User: The target is the host cell division inhibitor Icd-like protein from Enterobacterales, possibly just one domain of it: MSTIHTQTHSQFIWLFLAVRRSDLRDKPHRRQVTAPDYQTARRLIARDFVAAFAGRMPSGTLPH

The starting design is an 83-residue minibinder: NEDEEFTPEERAIIREALRRARRLLIRGLRRARRLGRSPHREILRVKIRVSRLLRRRGADPRRVGERVDDRIDEIAEEIAAAQ

Here is the predicted structure of the unmutated complex.
Amino acid sequence: MSTIHTQTHSQFIWLFLAVRRSDLRDKPHRRQVTAPDYQTARRLIARDFVAAFAGRMPSGTLPH
Amino acid sequence: NEDEEFTPEERAIIREALRRARRLLIRGLRRARRLGRSPHREILRVKIRVSRLLRRRGADPRRVGERVDDRIDEIAEEIAAAQ
């Protein structure tokens, strides 16, 4: 039985403008998150940061 | 059931916060578009103000903040699609 290889994964670099929830008076900073989709990227930072989407770039990194 | 994630009190606070968020987004996104500025700073500004409102009203931003921020993003997309 042969193994089927599919390239269904793409990683993107998600850009956010973000402020820590613990310090809302801080200046917004850009943060980058590498993830396959927006929901995953949002989940990675949402607990600790108030963030707004600021862009998406293709990732040049190959998965291991 | 959807209503078991948050208490009735939390839901009332969230509803008030999202009404305010919608008004702020309509004005802020329109202004950003008119001035050729990024909408992302306006969305962030709204999220920060709403987070302060949640805390002022006694809701824990770490408990409700992710859901509220997601709703703000959805509302911003709705407004952009309507413009």
């Amino acid at each position: 039985m042969s193994t089927i290889h599919t390239q269904t994964h793409s990683q993107f670099i998600w850009l956010f403008l973000a402020v820590r929830r613990s310090d809302l008076r801080d200046k917004p900073h850009r943060r980058q998150v590498t993830a396959p989709d927006y929901q995953t990227a949002r989940r990675l930072i949402a607990r600790d940061f108030v963030a707004a989407f600021a862009g998406r770039m293709p990732s040049g990194t190959l998965p291991h | 059931n959807e209503d078991e994630e948050f208490t009735p009190e939390e839901r009332a606070i969230i509803r008030e916060a999202l009404r305010r968020a919608r008004r702020l987004l309509i004005r802020g996104l329109r202004r950003a578009r008119r001035l050729g500025r990024s909408p992302h700073r306006e969305i962030l500004r709204v999220k920060i103000r709403v987070s302060r409102l949640l805390r002022r009203r006694g809701a824990d931003p770490r408990r409700v903040g992710e859901r509220v921020d997601d709703r703000i993003d959805e509302i911003a997309e709705e407004i952009a699609a309507a413009q």

Where do they meet?

Advisor: The binder's second helix lies against a largely nonpolar patch that includes the target's Leu17, Pro28 and strand residues Val50 to Ala54. Its third helix faces a more charged area, with the target's Arg21, Arg42 and Arg47. All structures and binding outcomes here are computed, not measured.

User: What happens with binder histidine 40 to methionine and arginine 52 to tyrosine?

Advisor: The modelled interaction gets stronger, and this variant becomes the current lead. His40 hydrogen-bonds to the backbone of target Phe53 and touches Ala54, whereas Met40 rests against target Leu17 and Ala54. Tyr52 packs against target Leu24, which the arginine only grazes, and binder Arg41 also reaches Leu17. Better nonpolar coverage may explain the gain, though neither edit is isolated.

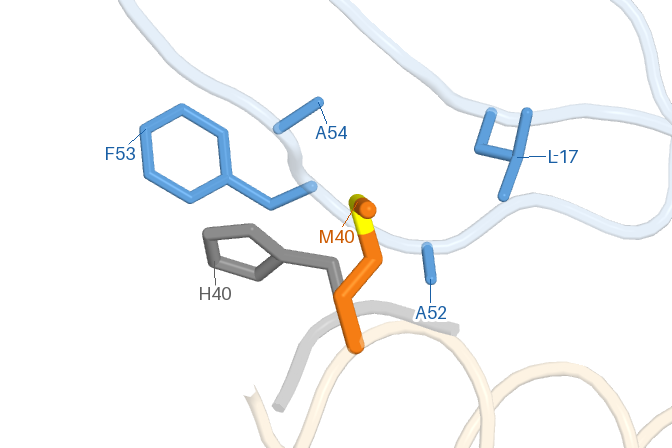
Histidine 40 to methionine near target Leu17, Phe53 and Ala54, with the old side chain gray, the new one orange and target residues blue. Dashes in these pictures mark polar contacts in a single prediction; a bond that most other predictions lack is treated as absent in the text.

User: And tyrosine 52 to alanine with aspartate 73 to serine?

Advisor: This pair is predicted to destabilize the complex. The alanine hardly reaches target Leu24, and Ser73 loses the aspartate's faint contacts with target Tyr38 and Arg42. Both side chains shrink, so either could be responsible.

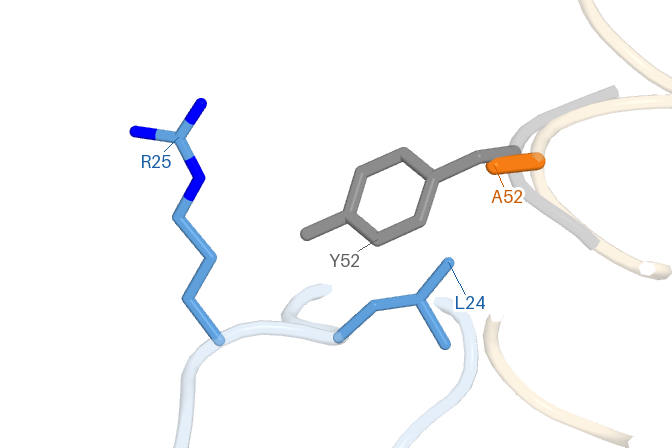
Tyrosine 52 to alanine beside target Leu24 and Arg25.

User: What about isoleucine 43 to alanine and glutamate 66 to aspartate?

Advisor: The modelled interaction gets weaker. Ala43 gives up the isoleucine's contact with target Ala52, and binder Met40 slips off target Leu17. Asp66 keeps touching target Ala46 and adds a salt bridge to Arg42, which apparently cannot make up for the lost packing.

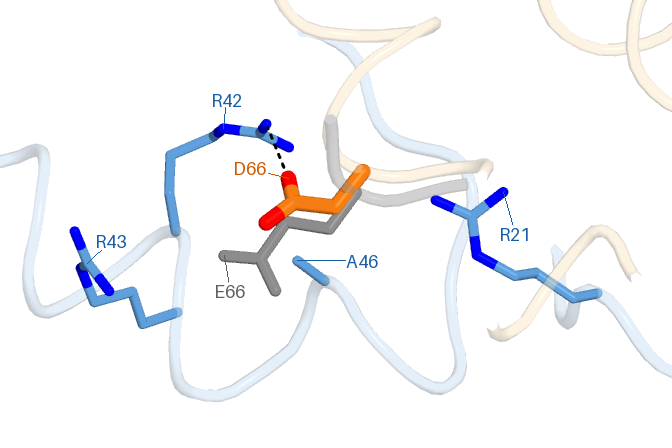
Glutamate 66 to aspartate among target Arg21, Arg42, Arg43 and Ala46.

User: How does leucine 44 to alanine with lysine 47 to glutamate fare?

Advisor: The predicted interaction is much weaker, and no reliable pose emerges. In the current lead, Leu44 nestles among target Leu17, Pro28, Val50 and Ala51, while Lys47 hydrogen-bonds to the backbone of that Ala51. Alanine probably leaves a cavity, and glutamate cannot donate such a bond, although its charge might seem to suit nearby target Arg42.

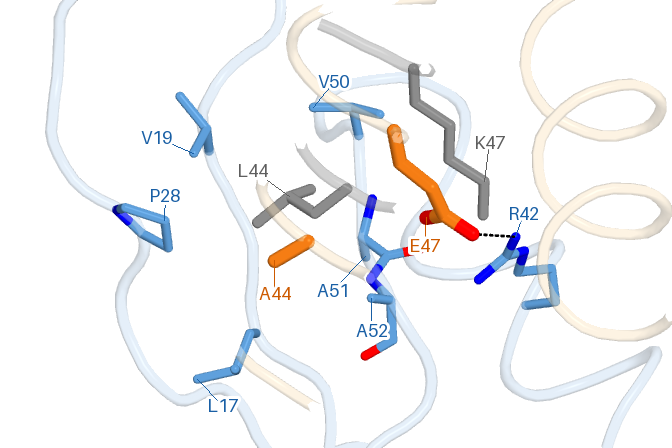
Leucine 44 to alanine and lysine 47 to glutamate, with target Leu17, Pro28, Arg42, Val50 and Ala51.

User: What of leucine 44 to tyrosine and glutamate 66 to glutamine?

Advisor: Together they are predicted to destabilize the complex greatly. Tyr44 touches target Val19 in place of all four of the leucine's partners, while Gln66 retains the contact with target Ala46. The contacts suggest that the large ring fits poorly, but the lost charge at 66 may also count.

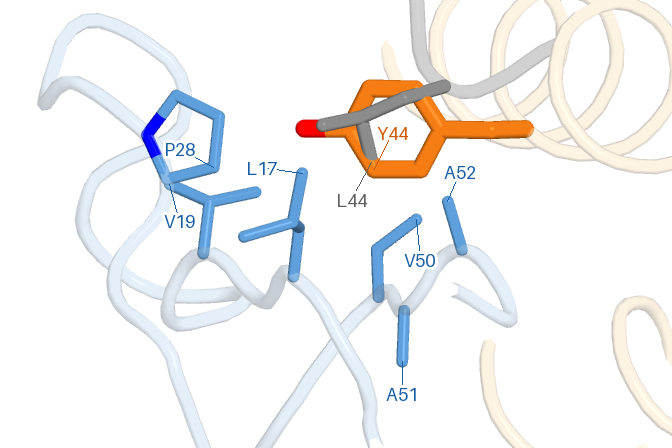
Leucine 44 to tyrosine near target Leu17, Val19, Pro28, Val50 and Ala51.

User: What does lysine 47 to arginine do alone?

Advisor: It makes the modelled interaction far weaker, with no dependable placement of the binder. Positive charge is therefore not enough. Lysine's slim chain lies on target Val50 and bonds to the Ala51 backbone, an arrangement that arginine's broad, flat tip may be unable to copy.

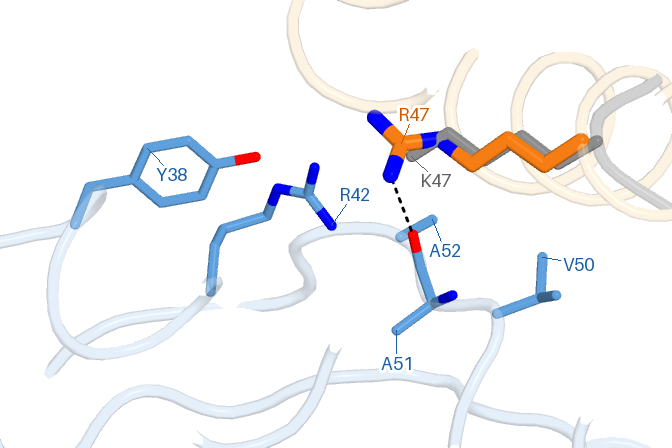
Lysine 47 to arginine near target Arg42, Val50 and Ala51.

User: And lysine 47 to phenylalanine?

Advisor: A large destabilization is predicted. The ring touches target Arg42, Val50 and Ala52, but the backbone hydrogen bond is gone. Binder Asp70 also loses its salt bridge to target Arg42, although Asp73 gains one. Removing the lysine's like-charge clash with Arg42 seems to be worth less than its bond and fit.

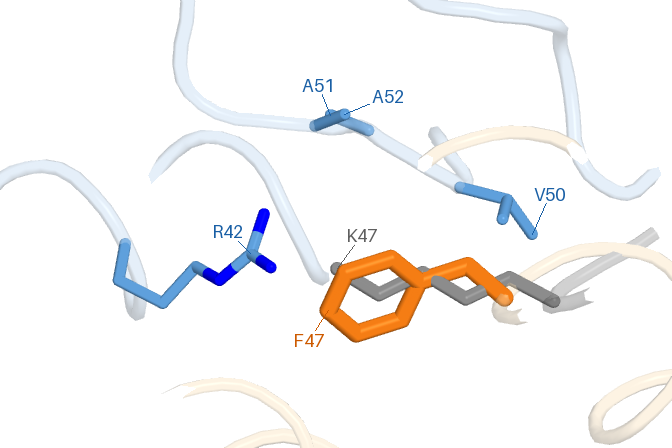
Lysine 47 to phenylalanine beside target Arg42, Val50, Ala51 and Ala52.

User: What follows from the binder's own valine 50 to alanine?

Advisor: The edit is predicted to stabilize the complex, so it joins the current lead. Neither side chain makes lasting contact with the target, and the one new contact is between binder Arg62 and target Arg47, which hardly explains the result. Alanine favors helices more than valine does, so the benefit may arise within the binder.

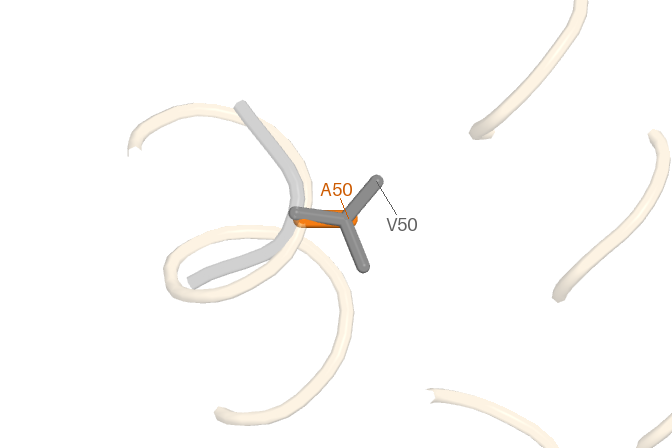
Binder valine 50 to alanine, with no target residue near enough to draw.

User: How about glutamate 66 to histidine and aspartate 69 to tyrosine?

Advisor: The modelled interaction weakens. In the current lead, Glu66 touches target Ala46 and Arg47 and hydrogen-bonds to the latter's backbone; His66 does none of this. Tyr69 trades a salt bridge with target Arg21 for packing on target Val50. Losing both acids beside these arginines may be too costly.

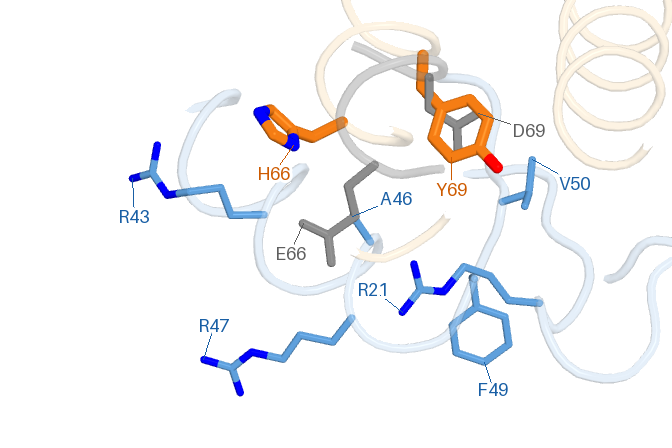
Glutamate 66 to histidine and aspartate 69 to tyrosine, near target Arg21, Ala46, Arg47 and Val50.

User: What is the effect of aspartate 73 to tryptophan?

Advisor: Predicted binding becomes much weaker. Asp73 forms a salt bridge with target Arg42 in the current lead, and the tryptophan leans on target Tyr38 instead. Binder Ile43 also loses touch with target Ala52, so the bulky ring may disturb neighboring packing as well as removing a useful charge.

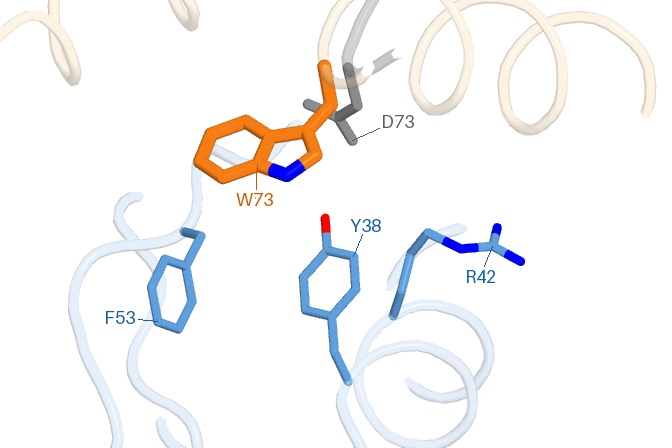
Aspartate 73 to tryptophan beside target Tyr38, Arg42 and Phe53.

User: And leucine 44 to asparagine with aspartate 70 to isoleucine?

Advisor: The complex is predicted to be far less stable. Asn44 abandons the leucine's nonpolar cluster and touches only target Ala52. Ile70 lies against target Arg42 but cannot form the aspartate's salt bridge. Each edit plausibly mismatches its surroundings, one polar against nonpolar groups, the other greasy against a charge.

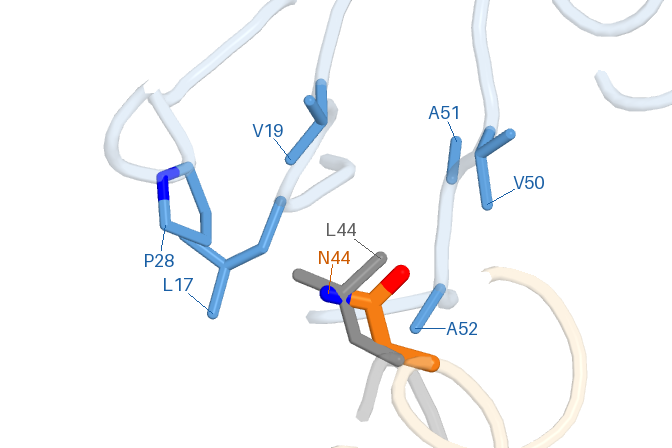
Leucine 44 to asparagine near target Leu17, Pro28, Val50, Ala51 and Ala52.

User: What happens with isoleucine 48 to threonine and aspartate 70 to tryptophan?

Advisor: They weaken the modelled interaction. Ile48 packs against target Val19, whereas the smaller threonine just brushes target Leu24 and Val50. Trp70 covers target Gln39 and Arg42 at the expense of the salt bridge. Either loss could account for the outcome.

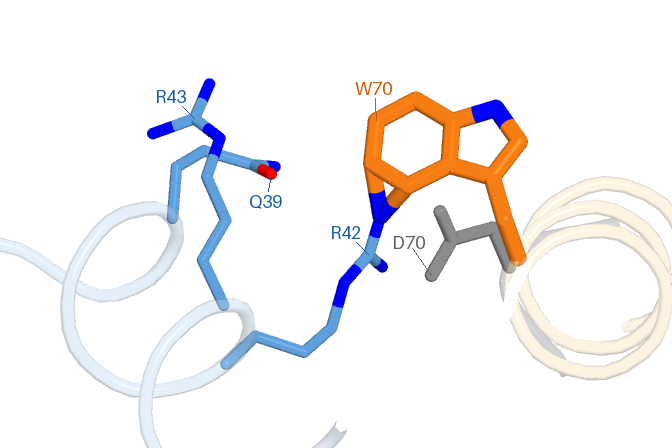
Aspartate 70 to tryptophan beside target Gln39, Arg42 and Arg43.

User: What about lysine 47 to methionine and tyrosine 52 to arginine?

Advisor: This variant is predicted to destabilize the complex severely. Methionine resembles lysine in shape and packs along target Val50, Ala51 and Ala52, but lacks the amine for the backbone bond. Binder Asp70 loses its bridge to target Arg42, as with phenylalanine at 47. The arginine at 52 only skims target Leu24 and Arg25, which may add to the loss.

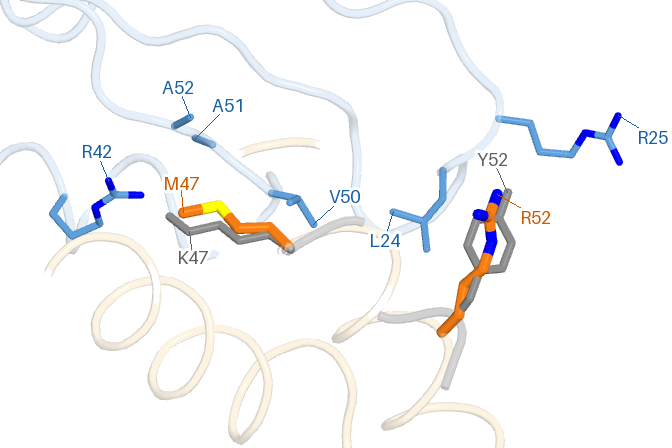
Lysine 47 to methionine and tyrosine 52 to arginine, with target Leu24, Arg25, Val50 and Ala51.

User: And methionine 40 to histidine with tyrosine 52 to arginine?

Advisor: Restoring these starting residues gives a weaker modelled interaction. His40 regains its bond to the backbone of target Phe53, but both it and binder Arg41 leave target Leu17, and the arginine makes little contact with target Leu24. Packing on these leucines appears more valuable than that bond.

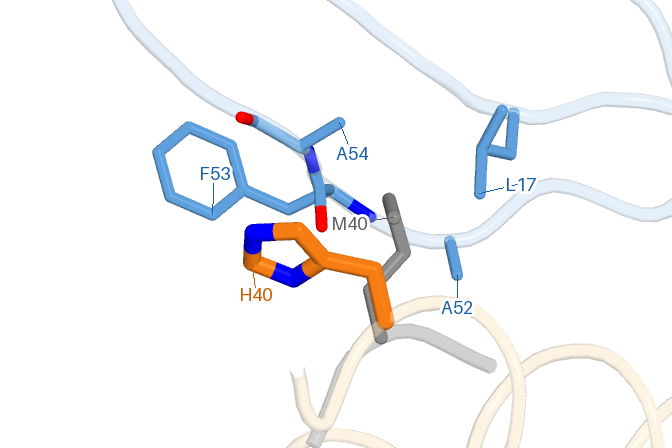
Methionine 40 to histidine near target Leu17, Phe53 and Ala54.

User: How does methionine 40 to alanine with aspartate 69 to phenylalanine fare?

Advisor: The modelled interaction gets stronger, making this the current lead. Ala40 keeps the contact with target Ala54 but not Leu17, while binder Leu44 additionally reaches target Ala18. Phe69 swaps the Arg21 salt bridge for packing on target Val50, and binder Arg62 gains a hydrogen bond to the backbone of target Arg47.

Tyrosine at 69 makes the same swap in a variant predicted to be weaker, but that one also lacks Glu66. Keeping the glutamate may matter, though the alanine could equally contribute.

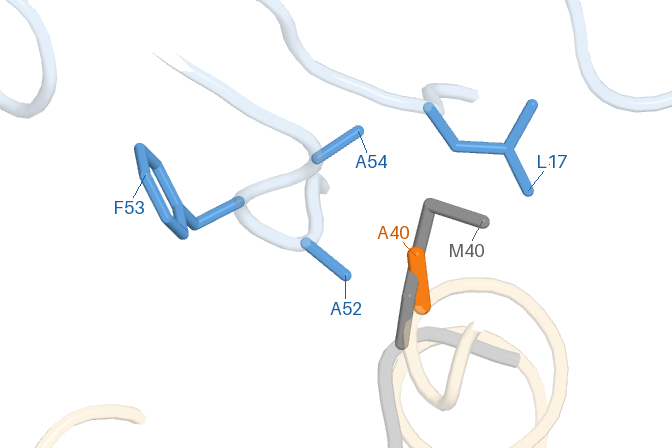
Methionine 40 to alanine near target Leu17, Phe53 and Ala54.

User: What of leucine 44 to phenylalanine and arginine 55 to leucine?

Advisor: A sharp destabilization is predicted, and the pose becomes uncertain. Binder Arg55 sits at the fringe, scarcely touching target Arg21 and Leu24, whereas Leu44 is closely surrounded. A ring too large for that space is the likelier cause, but the edits are not separated.

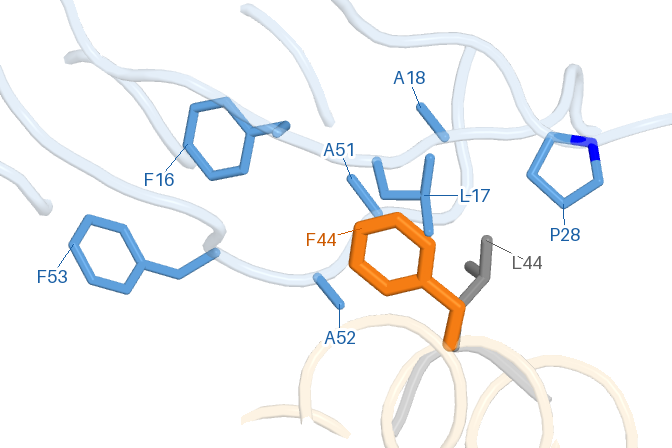
Leucine 44 to phenylalanine, laid onto the earlier design's pose, near target Leu17, Ala18, Pro28 and Ala51.

User: Which design is best overall, and what does this target want?

Advisor: The best carries histidine 40 to alanine, valine 50 to alanine, arginine 52 to tyrosine and aspartate 69 to phenylalanine. Its modelled interaction is far stronger than the starting design's, and its interface is predicted with confidence.

Its sequence is: NEDEEFTPEERAIIREALRRARRLLIRGLRRARRLGRSPAREILRVKIRASYLLRRRGADPRRVGERVFDRIDEIAEEIAAAQ

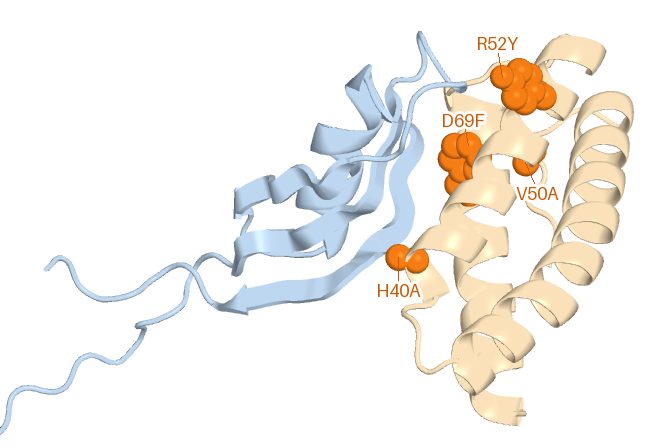
The whole final complex, with the target pale blue, the binder pale orange and side chains that differ from the start as orange spheres.

The predictions favor a binder centered on Leu44, filling the target's nonpolar patch, and Lys47, bonding to the backbone of target Ala51. Every variant replacing either fares far worse, although the edits at 44 always come with another.

Around that center, they favor packing by binder Ile43 on target Ala52, Ile48 on Val19, Tyr52 on Leu24 and Phe69 on Val50, all on evidence from paired edits. Alanine suffices at binder position 40 alongside Phe69, and is preferred to valine at 50.

Toward the target's arginines they favor acids: binder Glu66 bridges target Arg21 and Arg42 in the final model, and Asp70 bridges Arg42. Asp73 is also worth keeping. The things to avoid are smaller, polar or aromatic residues at 44, even close mimics of lysine at 47, and bulky nonpolar groups in place of the aspartates at 70 and 73.